# An antibody Fv against Cas2, mutation by mutation

We begin with an antibody Fv modelled on two helices of the CRISPR-associated endoribonuclease Cas2, from a Planctomycetaceae bacterium. The structures were computed, and every statement about binding is a prediction drawn from them, with nothing measured.

Target: MSVWIAAYDIADDKRRSRVASVLLRLGQRIQDSVFVLHLEPEDLPALRLELGAELARDDLFDLYPVDQRGHRSQWRWQRPIDEYNPVIDLD

Starting design: VH: EVQLQQSGAELVKPGASVKLSCTASGFTFTDYFLHWVKQRPEQGLEWIGRIIFGYGITKYDPKFQGKATITADTSSNAAYLQLSSLTSEDTAVYFCARLDPKSNYWGQGTLVTVSS VL: DIVLTQSPASLAVSLGQRATISCRASESLDDSSAEFMHWYQQKPGQPPKLLIYRADTLESGIPTRFSGSGSRTDFTLTINPVEADDVATYYCQQNDIFSSAFGGGTKLEIK

Structure prediction before any mutation:
Amino acid sequence: MSVWIAAYDIADDKRRSRVASVLLRLGQRIQDSVFVLHLEPEDLPALRLELGAELARDDLFDLYPVDQRGHRSQWRWQRPIDEYNPVIDLD
Amino acid sequence: EVQLQQSGAELVKPGASVKLSCTASGFTFTDYFLHWVKQRPEQGLEWIGRIIFGYGITKYDPKFQGKATITADTSSNAAYLQLSSLTSEDTAVYFCARLDPKSNYWGQGTLVTVSS
Amino acid sequence: DIVLTQSPASLAVSLGQRATISCRASESLDDSSAEFMHWYQQKPGQPPKLLIYRADTLESGIPTRFSGSGSRTDFTLTINPVEADDVATYYCQQNDIFSSAFGGGTKLEIK
């Protein structure tokens, strides 16, 4: 399992809501349009297909992998996010 | 228009294997989810698994792990369901389908009858 | 894995009356669960036909007497008024990038 940051800029309210719903299944919202995702390698193609069905030509969507060094070095100014429980059952 | 054409009915003996096919037409070659669904006579629908057609990545319901194998051949635009170690419990109609709400299409179903 | 429990298993309704079919999911991660819940109609000898997707959105060509509602773990299909053509088995489905599951089905009959 790997950690990703997803960020988007989607003007249409319905498309934005649907994209957010997909991402909520995979992780947590940390900003209005930014999510931390927890993915197995085989889930990335499935996520891309699901998002491709929702995104329009003028929408922006980015995914950035965060390795363990990067994740441990994160800095945040907000309420503490719930800890990523290492024993969370993701199946 | 999108069509999913399935192979013909199969009559097989217990312990054998069978391979069913599902050929897609009427859409641009792109990656998509293709699902297989089982329905025993007079019974409900059971999801077997799916494949991401362009990638070959599969997921299965745990009940079908080891029983079912889903493969695809992008050159022939076909997906396959192989069922092994057949028993009477495998007698059913098997559907291939696209289950995305924007692209919801079902094949006509293939009857597999397991008879001794 | 998500288990979907439909109730009732069979339902007999007079023509012109309301039919209500329930689907309960074994788990929900959040309020977005509706985005992955769908309803199908199946008549004998035919593949299933999509009626309602994302809990409450009517598929093209489906009569407005069909409607869906619900959130989180509890979802409902309503047929009002019931017509003779509605004799069929109805299935709820949860479908996301991880897996899919179908409810056990509800047979609708005219009494």

Numbering runs sequentially along each chain. HC and LC mark the antibody's heavy and light chains, and residues without either label belong to Cas2.

The HC loops lay over P45, A46 and L49, and HC K59 formed a salt bridge with D43. The LC loops covered the stretch from R18 to L26 and reached across to A46 and E50. Each mutant was built on the best design so far and compared with it.

## LC R54K

With LC R54K, predicted binding was weaker. The CDR-L2 arginine had packed against R18, despite their like charges, and formed a salt bridge with E54. Lysine kept the charge, yet the mutant could not be placed reliably, so arginine's broad, flat tip may have mattered.

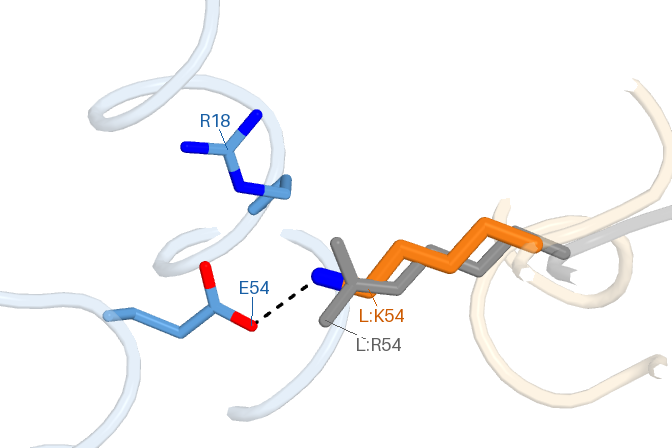
LC R54K near Cas2 R18 and E54, with the old side chain gray, the new one orange and target residues blue. In every panel, a dashed line is a polar contact in that particular model; a bond that most other predictions lack is treated as absent in the text.

## LC D30S + S32D + S33G + F98N

The mutant LC D30S + S32D + S33G + F98N was expected to be a weaker binder. In CDR-L1, LC S32 had rested on S21, while LC D30 and LC S33 only grazed the target. In CDR-L3, LC F98 had covered L26. Losing that hydrophobic contact may have hurt, but the new pose was too uncertain to tell.

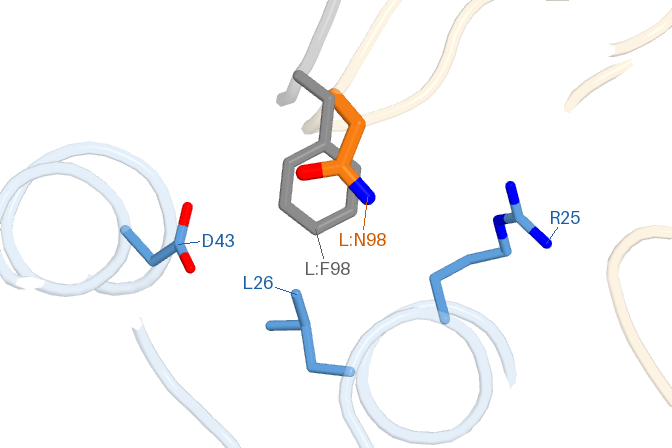
LC F98N with Cas2 R25, L26 and D43.

## LC D96F

LC D96F made predicted binding far stronger. The CDR-L3 aspartate had formed a salt bridge with R25. Phenylalanine instead packed on V22, R25 and L26, while LC I97 gave up its own contact with L26. Burying this largely nonpolar patch was apparently worth more than pairing the charge. This became the best design so far.

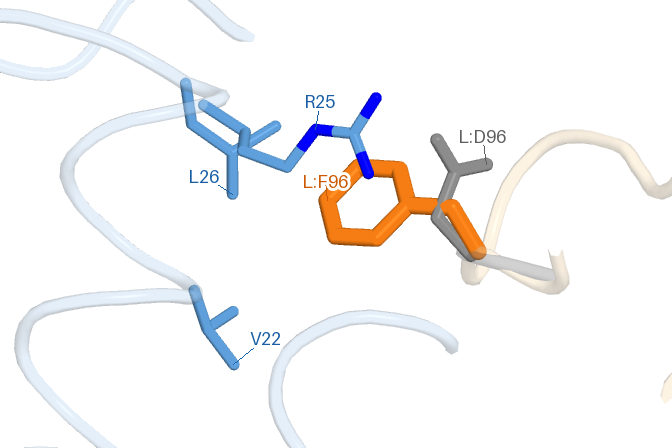
LC D96F with Cas2 V22, R25 and L26.

## LC L29Y + D30N + S33G

Predicted binding was stronger with LC L29Y + D30N + S33G. The old CDR-L1 residues had made glancing contacts at most. Now the tyrosine packed on R25 and the asparagine on L24. LC S32 left S21, but LC D31 settled against S21 and L24 and formed a salt bridge with R25. Glycine may have helped the loop rearrange, though no mutation was isolated. All three were carried forward.

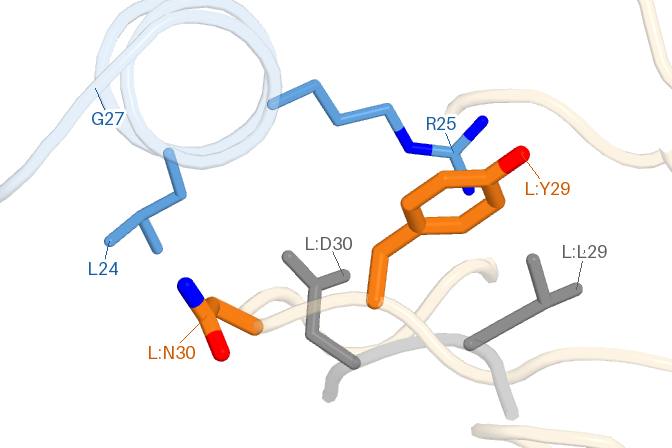
LC D30N and LC L29Y with Cas2 L24, R25 and G27.

## LC D31K + F36V + Q94Y

LC D31K + F36V + Q94Y gave weaker predicted binding. Lysine lost the salt bridge to R25 and found no lasting partner, plausibly repelled by the arginine. Valine still reached R25 but missed S21 and V22, and tyrosine lost the glutamine's hydrogen bond to R25. The LC Y29 contact with R25 disappeared too.

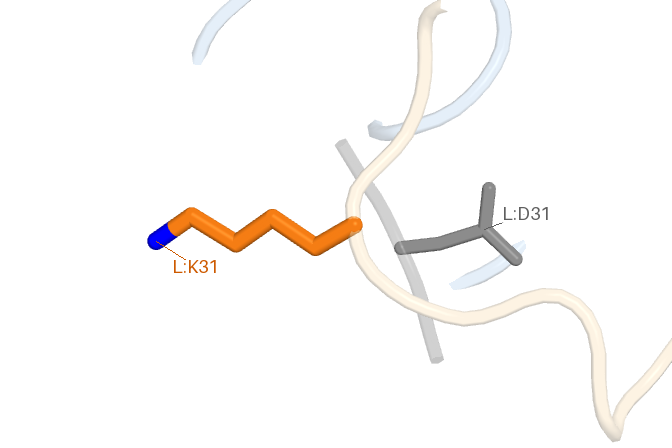
LC D31K, with the old binder laid onto the new pose and no target residue close enough to draw.

## HC F29S + D31R + I57V + LC F98L

The mutant HC F29S + D31R + I57V + LC F98L was expected to be a stronger binder. HC position 29 stayed clear of the target, HC 31 still only brushed L49, and HC 57 still packed on P45. LC 98 kept D43 but lost L26. These contacts did not explain the gain. This mutant became the best design so far.

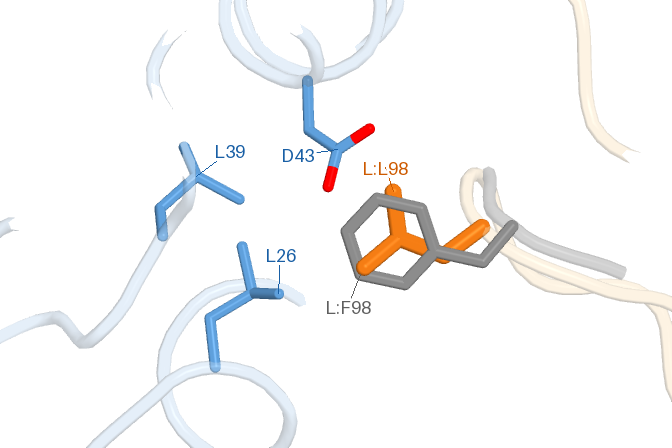
LC F98L with Cas2 L26, L39 and D43.

## HC F33H

Predicted binding was far weaker after HC F33H. The CDR-H1 phenylalanine had lain on A46 and L49, and with histidine no dependable pose emerged. A smaller, more polar ring probably suited this hydrophobic surface poorly.

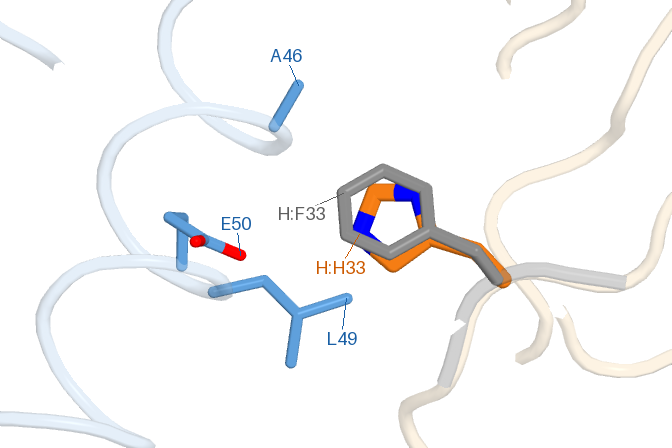
HC F33H laid onto the earlier design's pose, with Cas2 A46, L49 and E50.

## HC F33Y + R50S + LC I97V + L98Y

HC F33Y + R50S + LC I97V + L98Y was expected to be a far weaker binder. HC F33, LC I97 and, marginally, HC R50 had all met A46, while LC L98 had rested on D43. Reshaping so much around one small residue may have spoiled the fit, but the complex was too uncertain to show how.

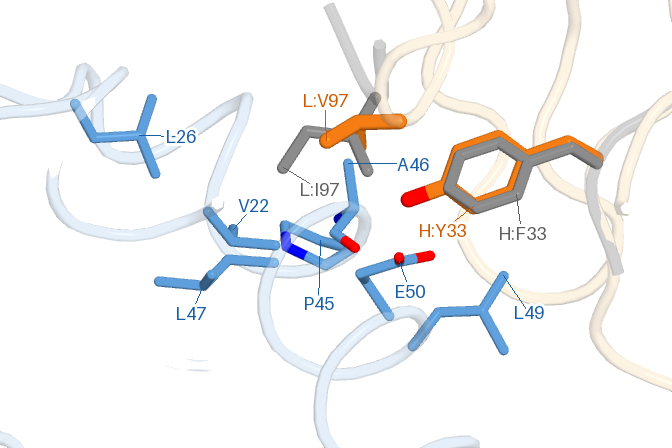
LC I97V and HC F33Y laid onto the earlier design's pose, with Cas2 V22, L26, P45, A46, L47, L49 and E50.

## HC F33R + I52L + LC R54Y

With HC F33R + I52L + LC R54Y, predicted binding was far weaker. The mutations put a charge where a ring had covered A46 and L49, changed the branching against P45 and A46, and removed the arginine beside R18. Any could have contributed, and the model found no convincing placement.

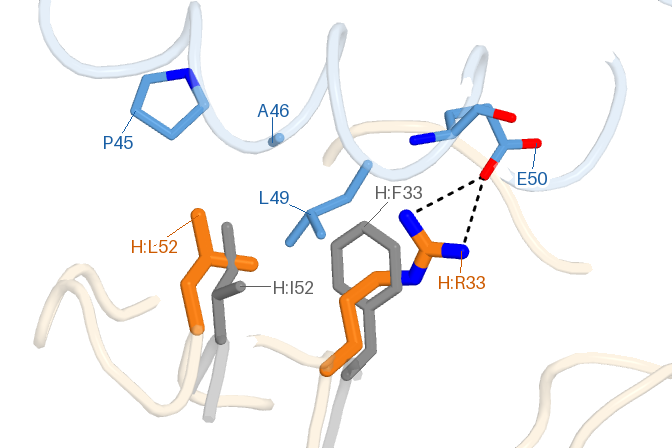
HC F33R and HC I52L with Cas2 P45, A46, L49 and E50.

## HC R50S + I52V + LC F96Y

The combination HC R50S + I52V + LC F96Y left predicted binding far weaker. Both CDR-H2 side chains near A46 became shorter, and the ring on V22, R25 and L26 gained a hydroxyl. Burying an unpaired hydroxyl can be costly, though the unresolved pose left that a guess.

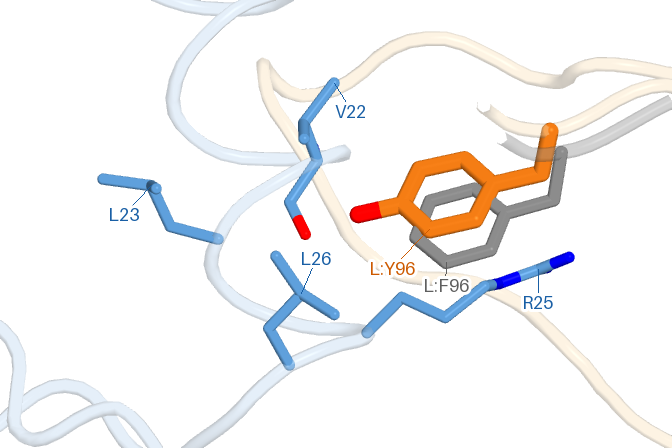
LC F96Y laid onto the earlier design's pose, with Cas2 V22, L23, R25 and L26.

## LC N30Y

LC N30Y left predicted binding about the same. Asparagine had packed on L24 and hydrogen-bonded to the G27 backbone, whereas tyrosine only skimmed L24. Those contacts therefore seemed dispensable. The best design so far kept its asparagine.

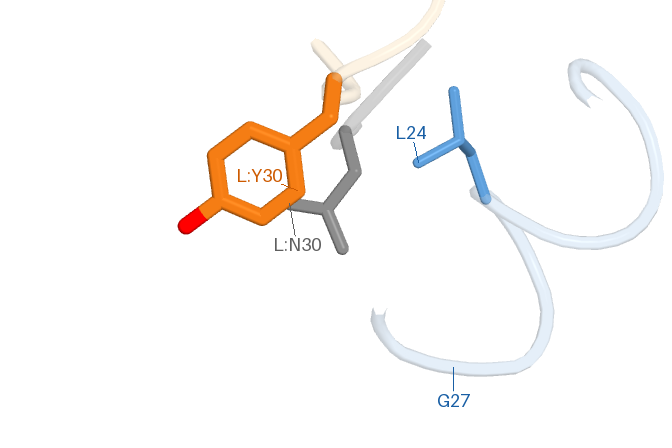
LC N30Y with Cas2 L24 and G27.

## HC Y55A + LC G33E + E35Q + Q94T

HC Y55A + LC G33E + E35Q + Q94T was expected to be a weaker binder. The new glutamate formed a salt bridge with R25, glutamine hydrogen-bonded to S21, and threonine preserved the hydrogen bond to R25. However, alanine no longer reached P45, and LC D31 lost its hold on S21, L24 and R25. The new polar contacts apparently could not make up for this.

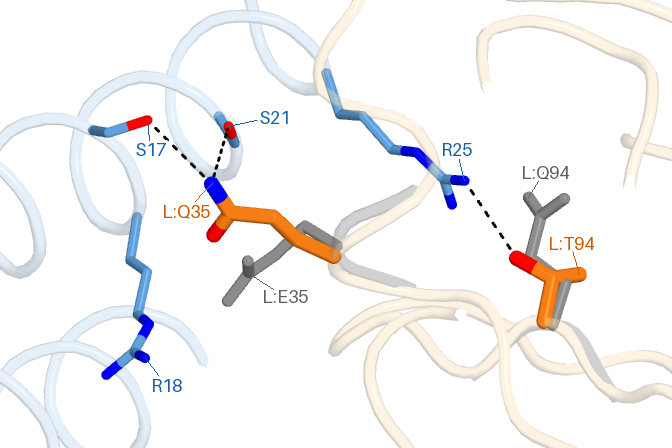
LC E35Q and LC Q94T with Cas2 S17, R18, S21 and R25.

## LC Y29F + F96L + I97T

Predicted binding was weaker for LC Y29F + F96L + I97T. LC 29 still packed on R25, and threonine gained L26 and a hydrogen bond to E50 while losing L47. Leucine, though, merely grazed R25, leaving the patch the ring had covered, and LC Q94 lost its hydrogen bond to R25. The missing ring was a likely contributor.

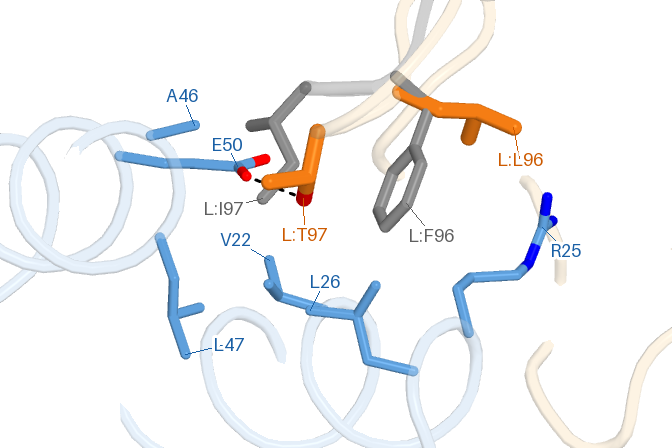
LC I97T and LC F96L with Cas2 V22, R25, L26, A46, L47 and E50.

## HC F33I

HC F33I was expected to make a weaker binder. Isoleucine made only faint contact with A46 and L49, although HC V57 picked up E42. Hydrophobicity alone seemed insufficient here, and the ring's reach and flat face probably counted as well.

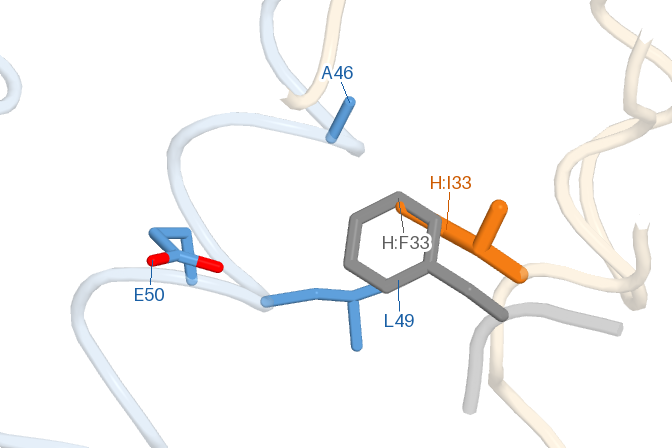
HC F33I with Cas2 A46, L49 and E50.

## HC V57I + D100E + LC F96D

With HC V57I + D100E + LC F96D, predicted binding was far weaker. Isoleucine added E42, and the CDR-H3 glutamate lost the like-charge approach to E50. LC D96 restored its salt bridge with R25 but no longer covered V22 or L26, and HC I52 slipped off P45. The result fitted the earlier gain from LC D96F alone.

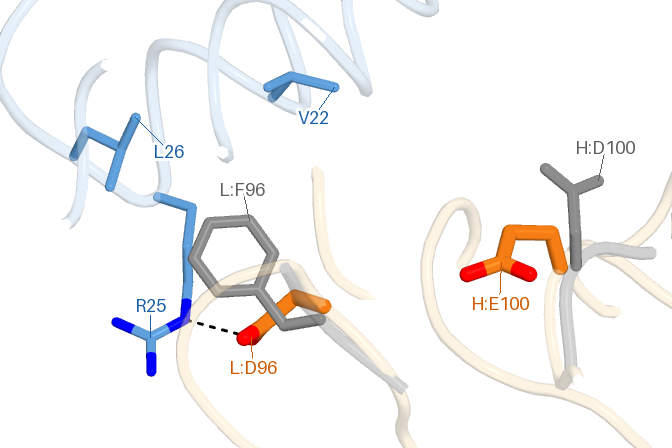
LC F96D and HC D100E with Cas2 V22, R25 and L26.

## HC F33Y + LC N30F + R54W + F96D

The mutant HC F33Y + LC N30F + R54W + F96D was expected to be a far weaker binder, and its position on Cas2 was uncertain. It altered the rings on both hydrophobic patches, along with the residues facing L24 and R18. LC F96D probably contributed, given the earlier comparison at that position.

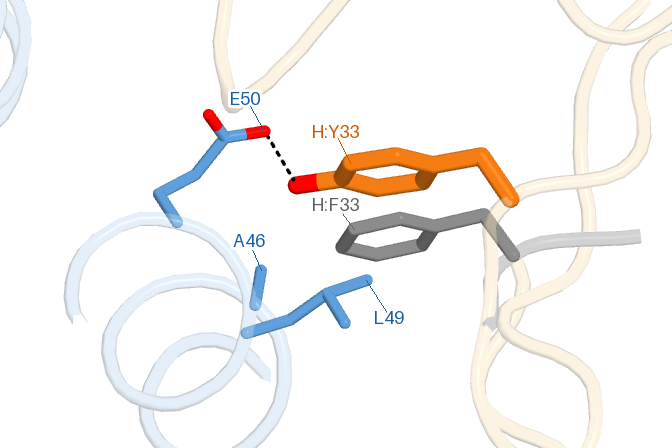
HC F33Y with Cas2 A46, L49 and E50.

## HC Y55K + LC E35R + F36L + F96Y

HC Y55K + LC E35R + F36L + F96Y produced far weaker predicted binding. The mutations removed the ring on P45, put a positive charge where glutamate had met R18, and changed both phenylalanines on V22 and R25. Repulsion and poorer packing were both plausible, but no trustworthy pose was available to separate them.

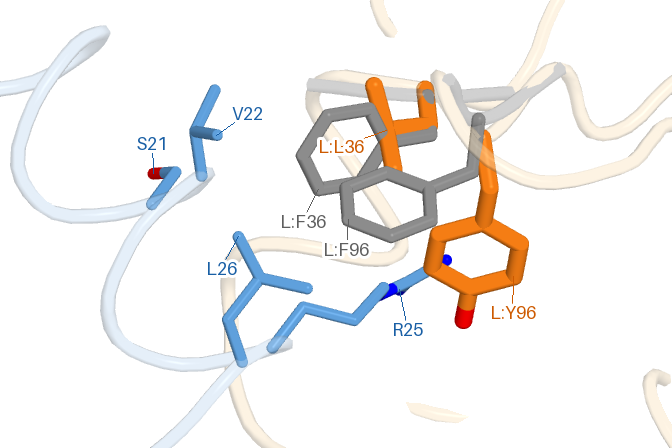
LC F96Y and LC F36L laid onto the earlier design's pose, with Cas2 S21, V22, R25 and L26.

## LC N30Y + E35D + F36Y

Predicted binding was weaker with LC N30Y + E35D + F36Y. LC Y36 kept the phenylalanine's packing and added hydrogen bonds to S21 and the V22 backbone. The shorter aspartate hydrogen-bonded to S21 but lost R18, and LC Y30 kept L24 but lost G27. Since LC N30Y alone had been neutral, the cost probably involved the other two mutations.

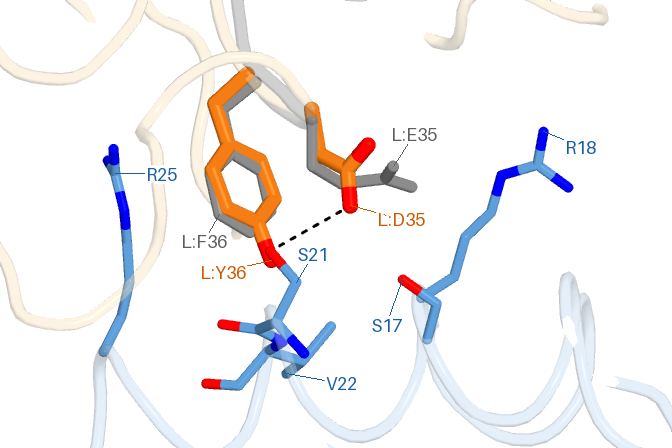
LC F36Y and LC E35D with Cas2 S17, R18, S21, V22 and R25.

## The final design

The best design overall carried HC F29S + D31R + I57V + LC L29Y + D30N + S33G + D96F + F98L. Its modelled interface was confident, and its predicted binding was far stronger than that of the starting design.

Final design: VH: EVQLQQSGAELVKPGASVKLSCTASGFTSTRYFLHWVKQRPEQGLEWIGRIIFGYGVTKYDPKFQGKATITADTSSNAAYLQLSSLTSEDTAVYFCARLDPKSNYWGQGTLVTVSS VL: DIVLTQSPASLAVSLGQRATISCRASESYNDSGAEFMHWYQQKPGQPPKLLIYRADTLESGIPTRFSGSGSRTDFTLTINPVEADDVATYYCQQNFILSSAFGGGTKLEIK

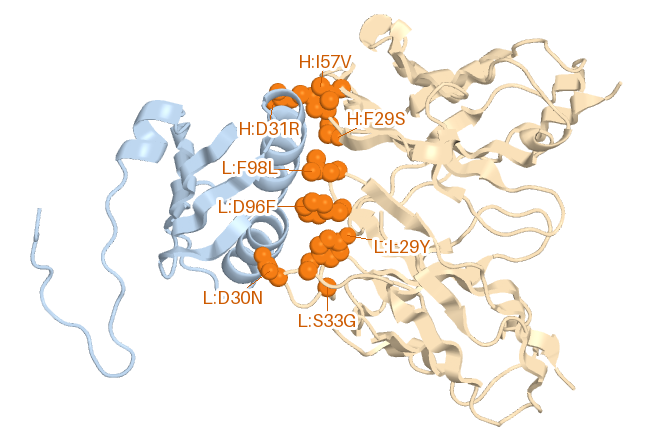
The whole final complex, with Cas2 pale blue, the antibody pale orange and side chains that differ from the start as orange spheres.

## What Cas2 wants from a binder

The predictions favored phenylalanine on each of two hydrophobic patches: LC 96 on V22, R25 and L26, and HC 33 on A46 and L49. Single mutations supported both choices, as they did arginine over lysine at LC 54.

The evidence for the surrounding positions came from combined mutations and was less direct. It favored aromatic packing on R25 from LC Y29 and LC F36, with LC D31 supplying the opposite charge and LC Q94 a hydrogen bond. On the other helix, it favored nonpolar contact from HC I52, HC Y55 and LC I97 around P45 and A46. LC 30 accepted either asparagine or tyrosine.

The predictions argued against shrinking the two central rings or making them polar, against adding positive charge beside R18 or R25, and against giving up close packing for an extra salt bridge or hydrogen bond.